The target is the N-terminal Rossmann domain of ketol-acid reductoisomerase from Methanosphaerula palustris: IKKYYESDADLAAVQGKQIAVIGYGSQGRGQALNLRDSGLSVIIGLRPGRSFQQASEDGFEVFPVADAVKKADIIQILLPDESQGAVYKTEIRPYLADKKCLMFSHGFNIHYGQIVPPPNVDVVMVAPKGPGHMVRRTFEEGKGVPALIAIEQDYTGDAQAIALGYAKGIGATRAVVFET

The starting design is a 65-residue minibinder: MRTADEYLLIFLDYFDEGIITDEEYEALKEASAPYMGKPEGQEELAEIYAELFDKFEARAKAARQ

Co-folded model of the target and the binder:
Amino acid sequence: IKKYYESDADLAAVQGKQIAVIGYGSQGRGQALNLRDSGLSVIIGLRPGRSFQQASEDGFEVFPVADAVKKADIIQILLPDESQGAVYKTEIRPYLADKKCLMFSHGFNIHYGQIVPPPNVDVVMVAPKGPGHMVRRTFEEGKGVPALIAIEQDYTGDAQAIALGYAKGIGATRAVVFET
Amino acid sequence: MRTADEYLLIFLDYFDEGIITDEEYEALKEASAPYMGKPEGQEELAEIYAELFDKFEARAKAARQ
């Protein structure tokens, strides 16, 4: 089993890239706050609703999903599994331009065909193993929550470096990252 | 004997399945904290995990029946 720590990951792989977090539940909030505290550029993509105001109050720029995807280099989908397929098809897939990175914290929809990425993007999983409030709190303590990563599609040749850089950004390399 | 990595991966699955409670997962993180983020001490960590494993395995078996 391949595993990684802080010295194995480099924020430079994701530094200077625009990250869009799609969804602002507990996990979306936890990851977005950690990424911003790590010095990374983060915007939030949301459908209309209560989370739009919550993310704005936390100090993020918030956009409709399609607009966030258009602006971003890395798209982390943190919507509930049951809504991911529909939102992906209408608001994400049309805007997945060449060399963007599509990212998930669960592999269900990609492995069961609900999300079919185009061939010209990177596709990775970065899955912290804990609820979003734990991901946030543990990061604030200077520690990390263990995570799994997987490289599902490596179009650019940089997919693993991006996955590890993102995992470092949310604090997981402070504990341990396993590649599956 | 399982490695620390093998135990931890099992415990992460147990946590996802609800076999390990939130409180127990927090305690696991506390007990493992001196060994996290570095390659040293993994044999000692494996011994700590081994002591916990029988309890969680018994629950996993009960839950899967």
């Amino acid at each position: 089993i391949k595993k990684y720590y802080e010295s194995d990951a480099d924020l430079a792989a994701v530094q200077g890239k625009q990250i869009a977090v799609i969804g602002y539940g507990s996990q979306g909030r936890g990851q977005a706050l950690n990424l911003r505290d790590s010095g990374l550029s983060v915007i939030i993509g949301l459908r209309p609703g209560r989370s739009f105001q919550q993310a704005s109050e936390d100090g993020f720029e918030v956009f409709p999903v399609a607009d966030a995807v258009k602006k971003a280099d890395i798209i982390q989908i943190l919507l509930p599994d049951e809504s991911q397929g529909a939102v992906y098809k209408t608001e994400i897939r049309p805007y997945l331009a060449d060399k963007k990175c599509l990212m998930f914290s669960h592999g269900f929809n990609i492995h069961y065909g609900q999300i079919v990425p185009p061939p010209n993007v990177d596709v990775v999983m970065v899955a912290p193993k804990g609820p979003g409030h734990m991901v946030r709190r543990t990061f604030e303590e200077g520690k990390g929550v263990p995570a799994l990563i997987a490289i599902e599609q490596d179009y650019t040749g940089d997919a693993q470096a991006i996955a590890l850089g993102y995992a470092k950004g949310i604090g997981a390399t402070r504990a341990v990252v396993f590649e599956t | 004997m399982r490695t620390a990595d093998e135990y931890l991966l099992i415990f992460l699955d147990y946590f996802d399945e609800g076999i390990i409670t939130d409180e127990e997962y927090e305690a696991l993180k506390e007990a493992s904290a001196p060994y996290m983020g570095k390659p040293e001490g993994q044999e000692e960590l494996a011994e700590i995990y081994a002591e916990l494993f029988d309890k969680f395995e018994a629950r996993a078996k009960a839950a899967r029946q």

The site runs from the target's I1, K3 and Y5, across F178, to a loop carrying K129, G130 and P131 and a helix carrying M134, R137 and T138. The binder's first helix lies over F178 and K129, its second faces the target helix, and the loop into its third passes the target's A175.

Every structure and outcome here comes from a prediction of the interface, with nothing measured at the bench. Each design makes one or two swaps in the best sequence so far, the incumbent, and is compared with it.

The first design makes the swap K29Y in the binder's second helix, where the lysine hydrogen-bonds to the target's T138 but sits close to the likewise positive R137. It ranks higher and becomes the incumbent. The tyrosine rests against the target's M134, T138, G144 and P146 and hydrogen-bonds to the backbone of G144. Other contacts shift too, with binder Q42 gaining a hydrogen bond to target K3. The likely benefit is twofold: a charge repulsion disappears, and a ring with a polar tip covers nonpolar surface while pairing with exposed backbone.

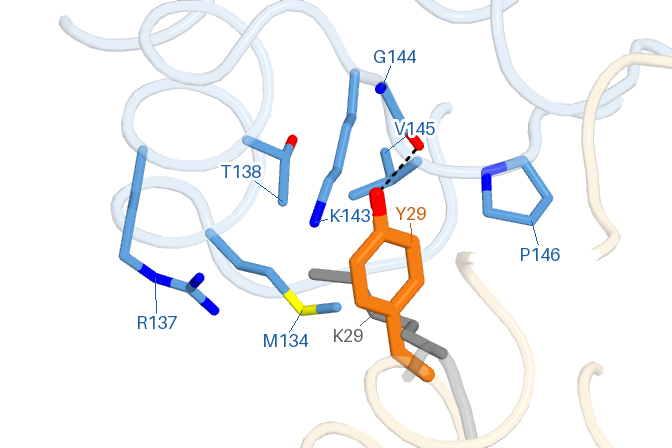
K29Y, with the old side chain in gray, the new one in orange and target residues, including M134, R137, T138 and G144, in blue. Throughout, dashed lines are the polar contacts of just the one model drawn; the text goes by what most predictions agree on, which may be fewer bonds.

Next come E26F and M36Q. Binder E26, in the second helix, forms a salt bridge with target R137, while M36, in the following loop, lies against target P146 and A175. The calculation disfavors the pair. The phenylalanine touches R137 but cannot match its charge, and the glutamine keeps A175 while losing P146. A salt bridge from binder E30 to R137 also goes. Lost charge pairing or reduced nonpolar contact could each be responsible.

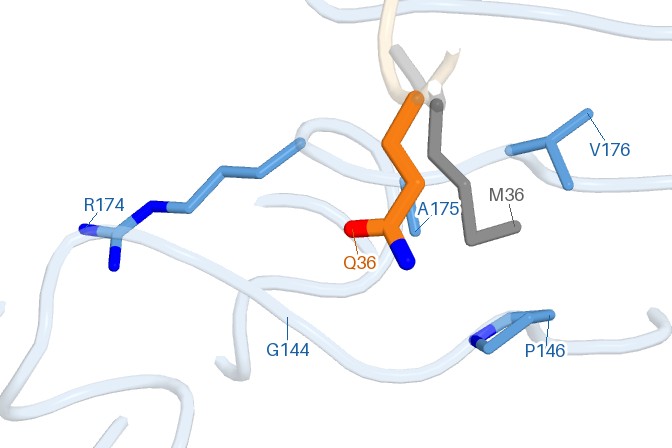
M36Q beside the target's P146, R174 and A175.

Y29D and M36D put aspartates in place of the tyrosine on target M134 and G144 and the methionine on target P146 and A175. This design ranks lower, and the binder docks differently. Its D29 now forms a salt bridge with target K129, and its D36 hydrogen-bonds to target S26 and the backbone of G132. Short, charged side chains are probably poor substitutes on the largely nonpolar patches of the earlier arrangement.

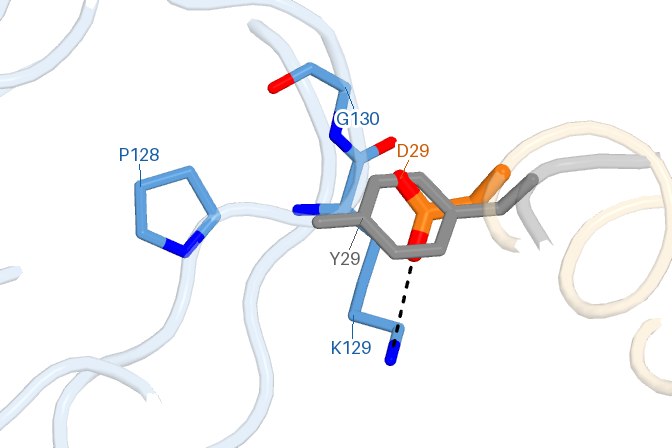
Y29D near the target's P128, K129 and G130, with the old binder laid onto the new pose.

Another design combines L9N with K38E. The leucine, in the first helix, nestles against target I1 and F178, whereas the loop lysine only grazes target Y5. The result falls far below the incumbent. The asparagine hardly reaches the leucine's partners, the glutamate stays peripheral, and binder F15 loses target P131. Loss of hydrophobic contact at position 9 is the most visible explanation, though the charge reversal may contribute.

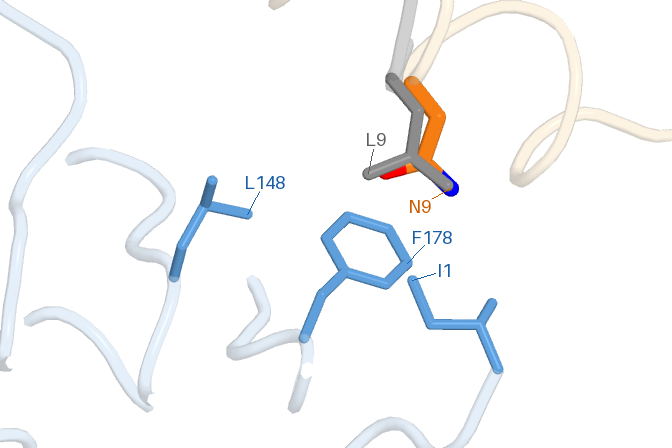
L9N with the target's I1, L148 and F178.

L9Y changes the same leucine on I1 and F178, and comes with D16E, which lengthens a first-helix aspartate paired with target K129. The design ranks lower. The tyrosine keeps the leucine's partners and adds target T180, and the glutamate preserves the salt bridge. Binder Q42 loses its hydrogen bond to target K3, but the contacts offer no clear explanation for the drop.

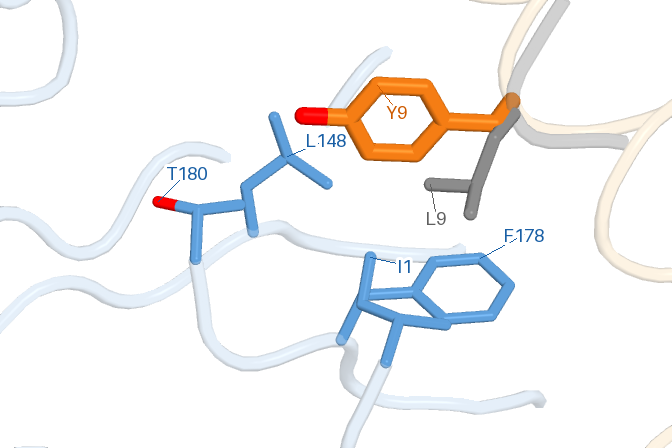
L9Y among the target's I1, F178 and T180.

D22L replaces a second-helix aspartate that leans on target P131, and M36D again replaces the methionine on P146 and A175. The calculation strongly disfavors this combination. The binder settles in a different pose, with its L22 on target F178 and its D36 lacking any stable partner. Both designs containing M36D have moved the binder, which suggests that a charge suits this spot poorly, although neither tests that swap alone.

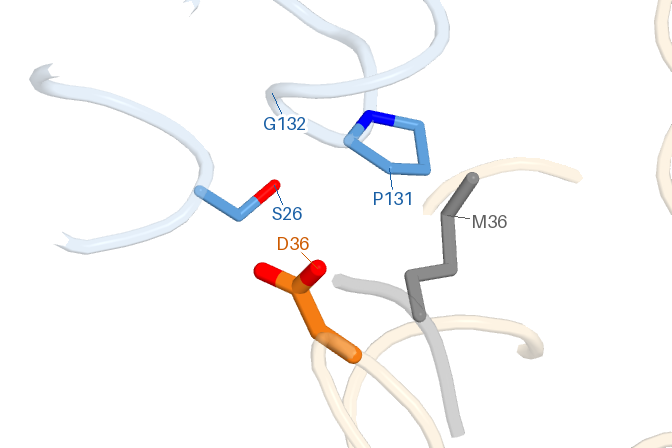
M36D with the target's S26, P131 and G132, the old binder overlaid on the new pose.

In the first helix, L8W and F15Q alter a leucine touching target F178 and a phenylalanine covering target G130 and P131. Together they rank far lower. The tryptophan spreads across the target's K129, P146, L148 and F178, but the glutamine finds no lasting contact. Binder L9 also loses I1 and F178, and binder D16 loses its salt bridge. The bulky ring may displace its neighbors, the missing phenylalanine may release the target loop, or both.

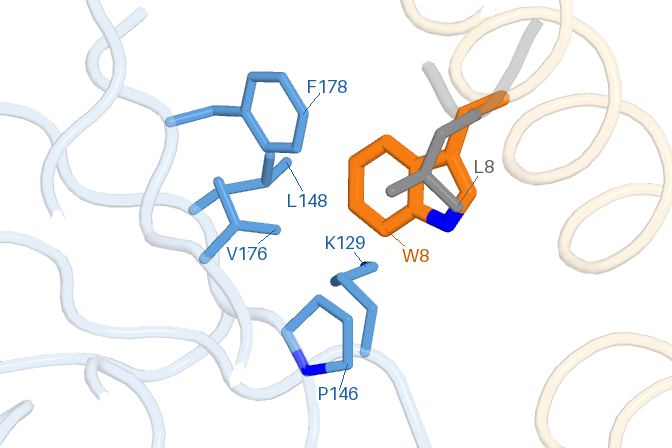
L8W surrounded by the target's K129, P146, L148 and F178.

E26F returns, now with P39F. The glutamate pairs with target R137, and the proline, at the start of the third helix, sits against target Y5. This design is heavily disfavored. Binder F39 still meets Y5, but F26 only skims the target's M134 and R137. The salt bridge seems to have been given up for little in return, and removing the proline may also loosen the turn into the helix.

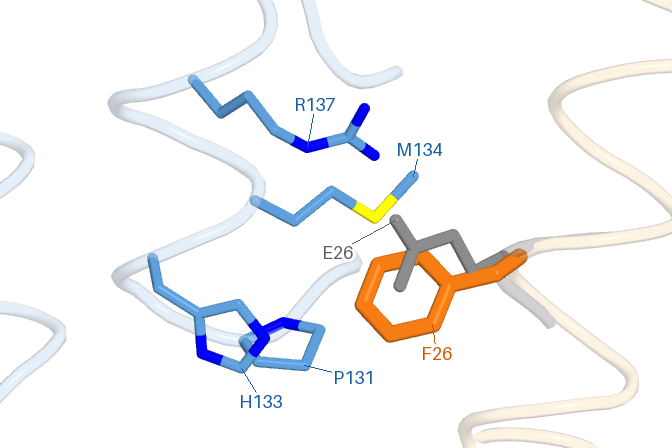
E26F facing the target's H133, M134 and R137.

E26L tries a different nonpolar residue opposite R137, alongside G37L at a loop glycine whose backbone hydrogen-bonds to that of target A175. The ranking drops sharply. The prediction cannot place the binder reliably, so there are no new contacts to interpret. Glycine allows backbone angles that leucine resists, and a strained loop could plausibly compound the loss of the acid.

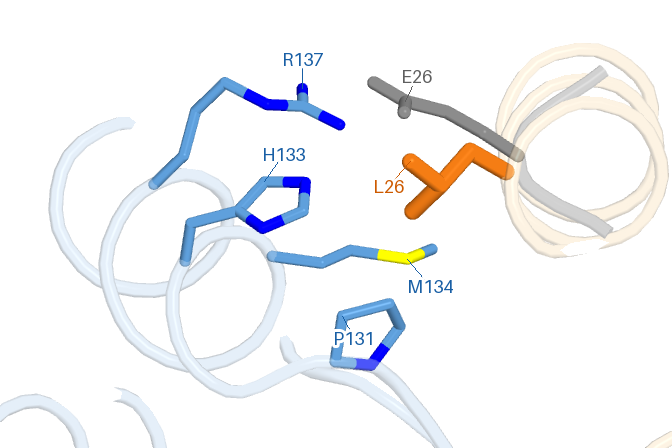
E26L near the target's M134 and R137, with the variant laid onto the earlier design's pose.

Q42D and D54P both fall in the third helix. The glutamine hydrogen-bonds to target K3, while D54 has no consistent contact with the target. The calculation favors this design, and both swaps join K29Y in the new incumbent. Binder D42 forms a salt bridge with K3, and in the second helix Y25 gains contact with target P131 and E26 with target M134. Giving the lysine a charged partner is the natural explanation. Still, P54, though off the interface, could bend its helix, so the credit cannot be assigned to either swap.

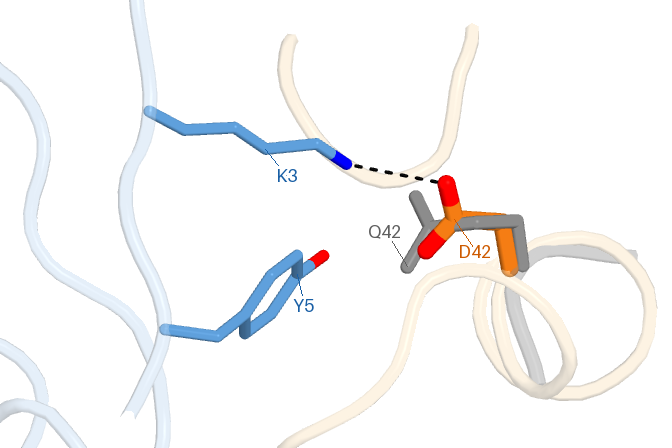
Q42D next to the target's K3 and Y5.

On this background, M36L changes the methionine on target P146 and A175, and E51V changes a third-helix residue outside the interface. The design ranks about level with the incumbent, which stays. The leucine touches A175 alone, binder Y29 picks up P146, and the contacts just gained by Y25 and E26 slip away. The valine remains clear of the target. A smaller nonpolar residue appears adequate at position 36.

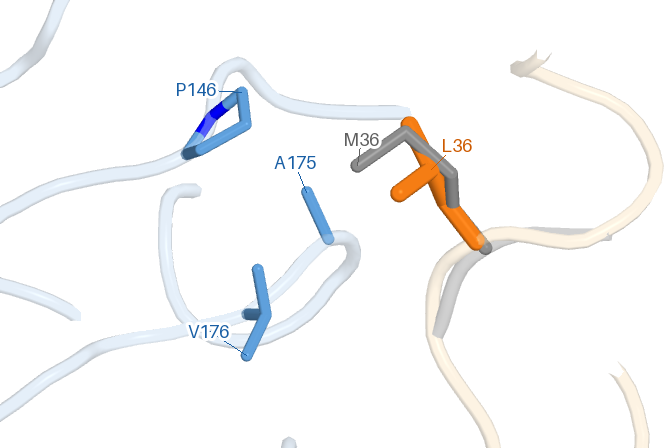
M36L against the target's P146, A175 and V176.

T21S and E57D are conservative swaps in the binder's first loop and third helix, at residues with no regular target partner. The calculation is essentially indifferent, and neither is kept. The new residues also stay off the target, which probably explains the tie.

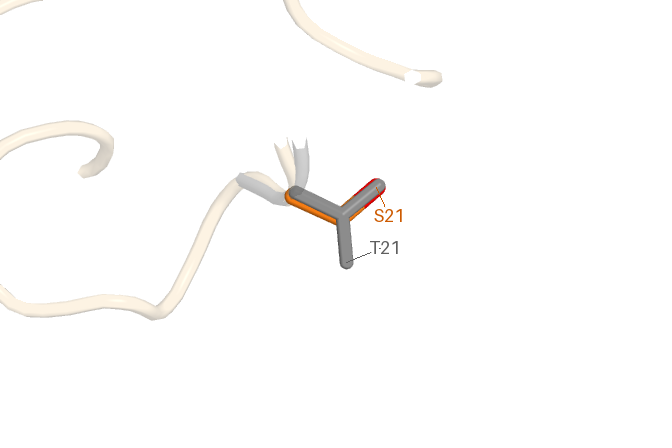
T21S, with no target residue close enough to draw.

T21S is then made alone, at the same threonine outside the interface. Again the ranking hardly moves, and the incumbent holds. The serine gains no contact, so the threonine's extra methyl group seems to matter little.

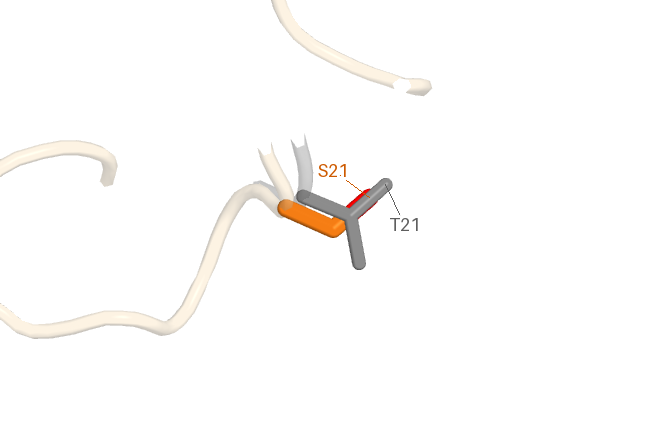
The single swap T21S, with no target residue near enough to appear.

D16E and M36L revisit the aspartate paired with target K129 and the methionine on target P146 and A175. This design is neither favored nor disfavored, and is not carried forward. The glutamate keeps the salt bridge and also lies along K129, while the leucine again touches only A175. Either acid seems workable at position 16, which hints that L9Y was the costlier part of the earlier pairing with D16E.

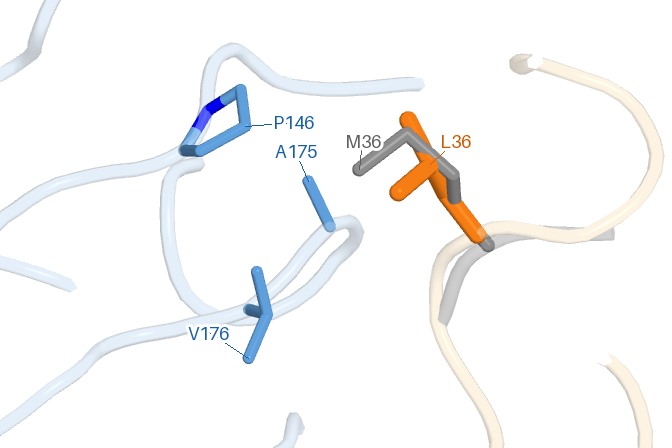
M36L, here made together with D16E, near the target's P146 and A175.

D5Y acts alone on a first-helix aspartate that touches target F178 and forms a salt bridge with target K3. It ranks far lower. The new tyrosine still contacts both and adds a hydrogen bond to the target's own Y5, but the salt bridge is gone. Farther away, binder D22 and Y25 lose contacts with the target loop from K129 to P131. The aspartate's charge, its small size or both probably help seat the whole binder.

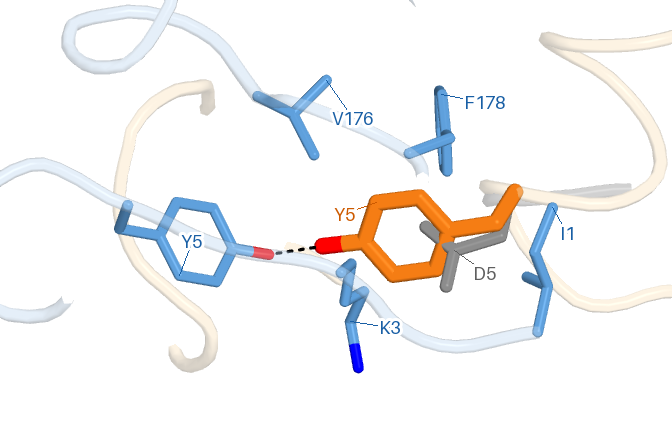
The binder's D5Y among the target's K3, Y5 and F178.

Y25F removes the hydroxyl from a second-helix tyrosine that hydrogen-bonds to the backbone of target K129 and lies across K129, G130, P131 and M134. The calculation disfavors it. The ring keeps most of its partners, but the hydrogen bond and the P131 contact vanish, and binder E26 no longer touches M134. The hydroxyl likely serves both as a backbone partner and as a way of positioning the ring.

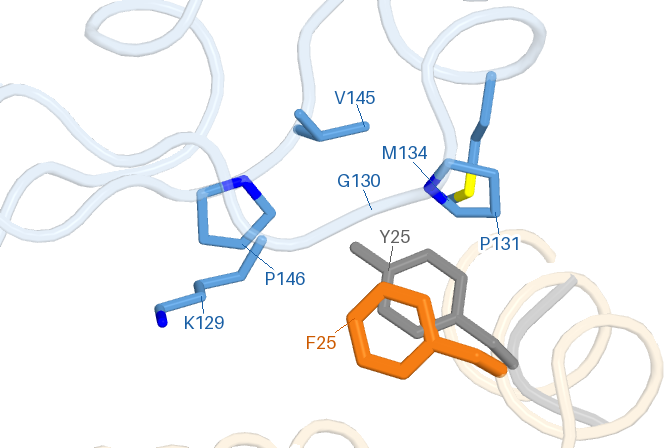
Y25F over the target's K129, G130, P131 and M134.

The best design overall carries K29Y, Q42D and D54P, ranks far higher than the start and has a confidently predicted interface: MRTADEYLLIFLDYFDEGIITDEEYEALYEASAPYMGKPEGDEELAEIYAELFPKFEARAKAARQ

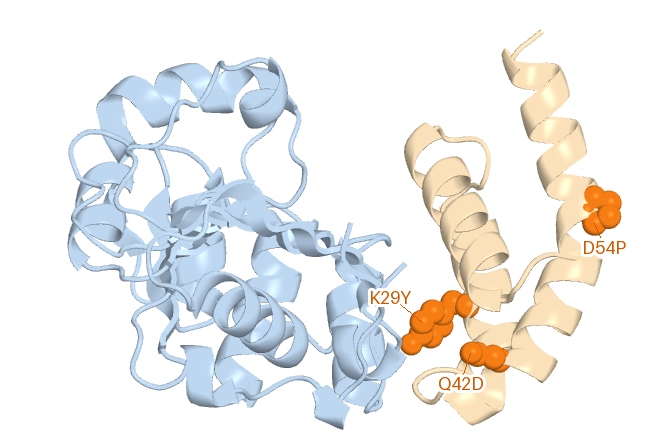
The final complex, with the target in pale blue, the binder in pale orange and the side chains that differ from the start as orange spheres.

Against this target, the predictions favor a binder that answers positive charges with acids and covers the surface between them with nonpolar side chains. The clearest evidence, from single swaps, supports aspartate at binder position 5 opposite target K3, and tyrosines at 25 and 29 that combine packing with hydrogen bonds to the target backbone at K129 and G144. Paired swaps point less directly to acids at 42, 26 and 16, facing target K3, R137 and K129. They also suggest keeping leucines at 8 and 9 on target F178, phenylalanine at 15 on target P131, and methionine or leucine at 36 on target A175, with the binder's G37 and P39 intact.

The predictions disfavor a lysine at binder position 29 beside target R137, and designs that put polar residues on the nonpolar patches or trade salt-bridging acids for hydrophobic bulk. Larger rings in the first helix add contacts, yet the designs carrying them rank lower. Binder positions 21, 51 and 57, away from the interface, appear to tolerate the changes tried.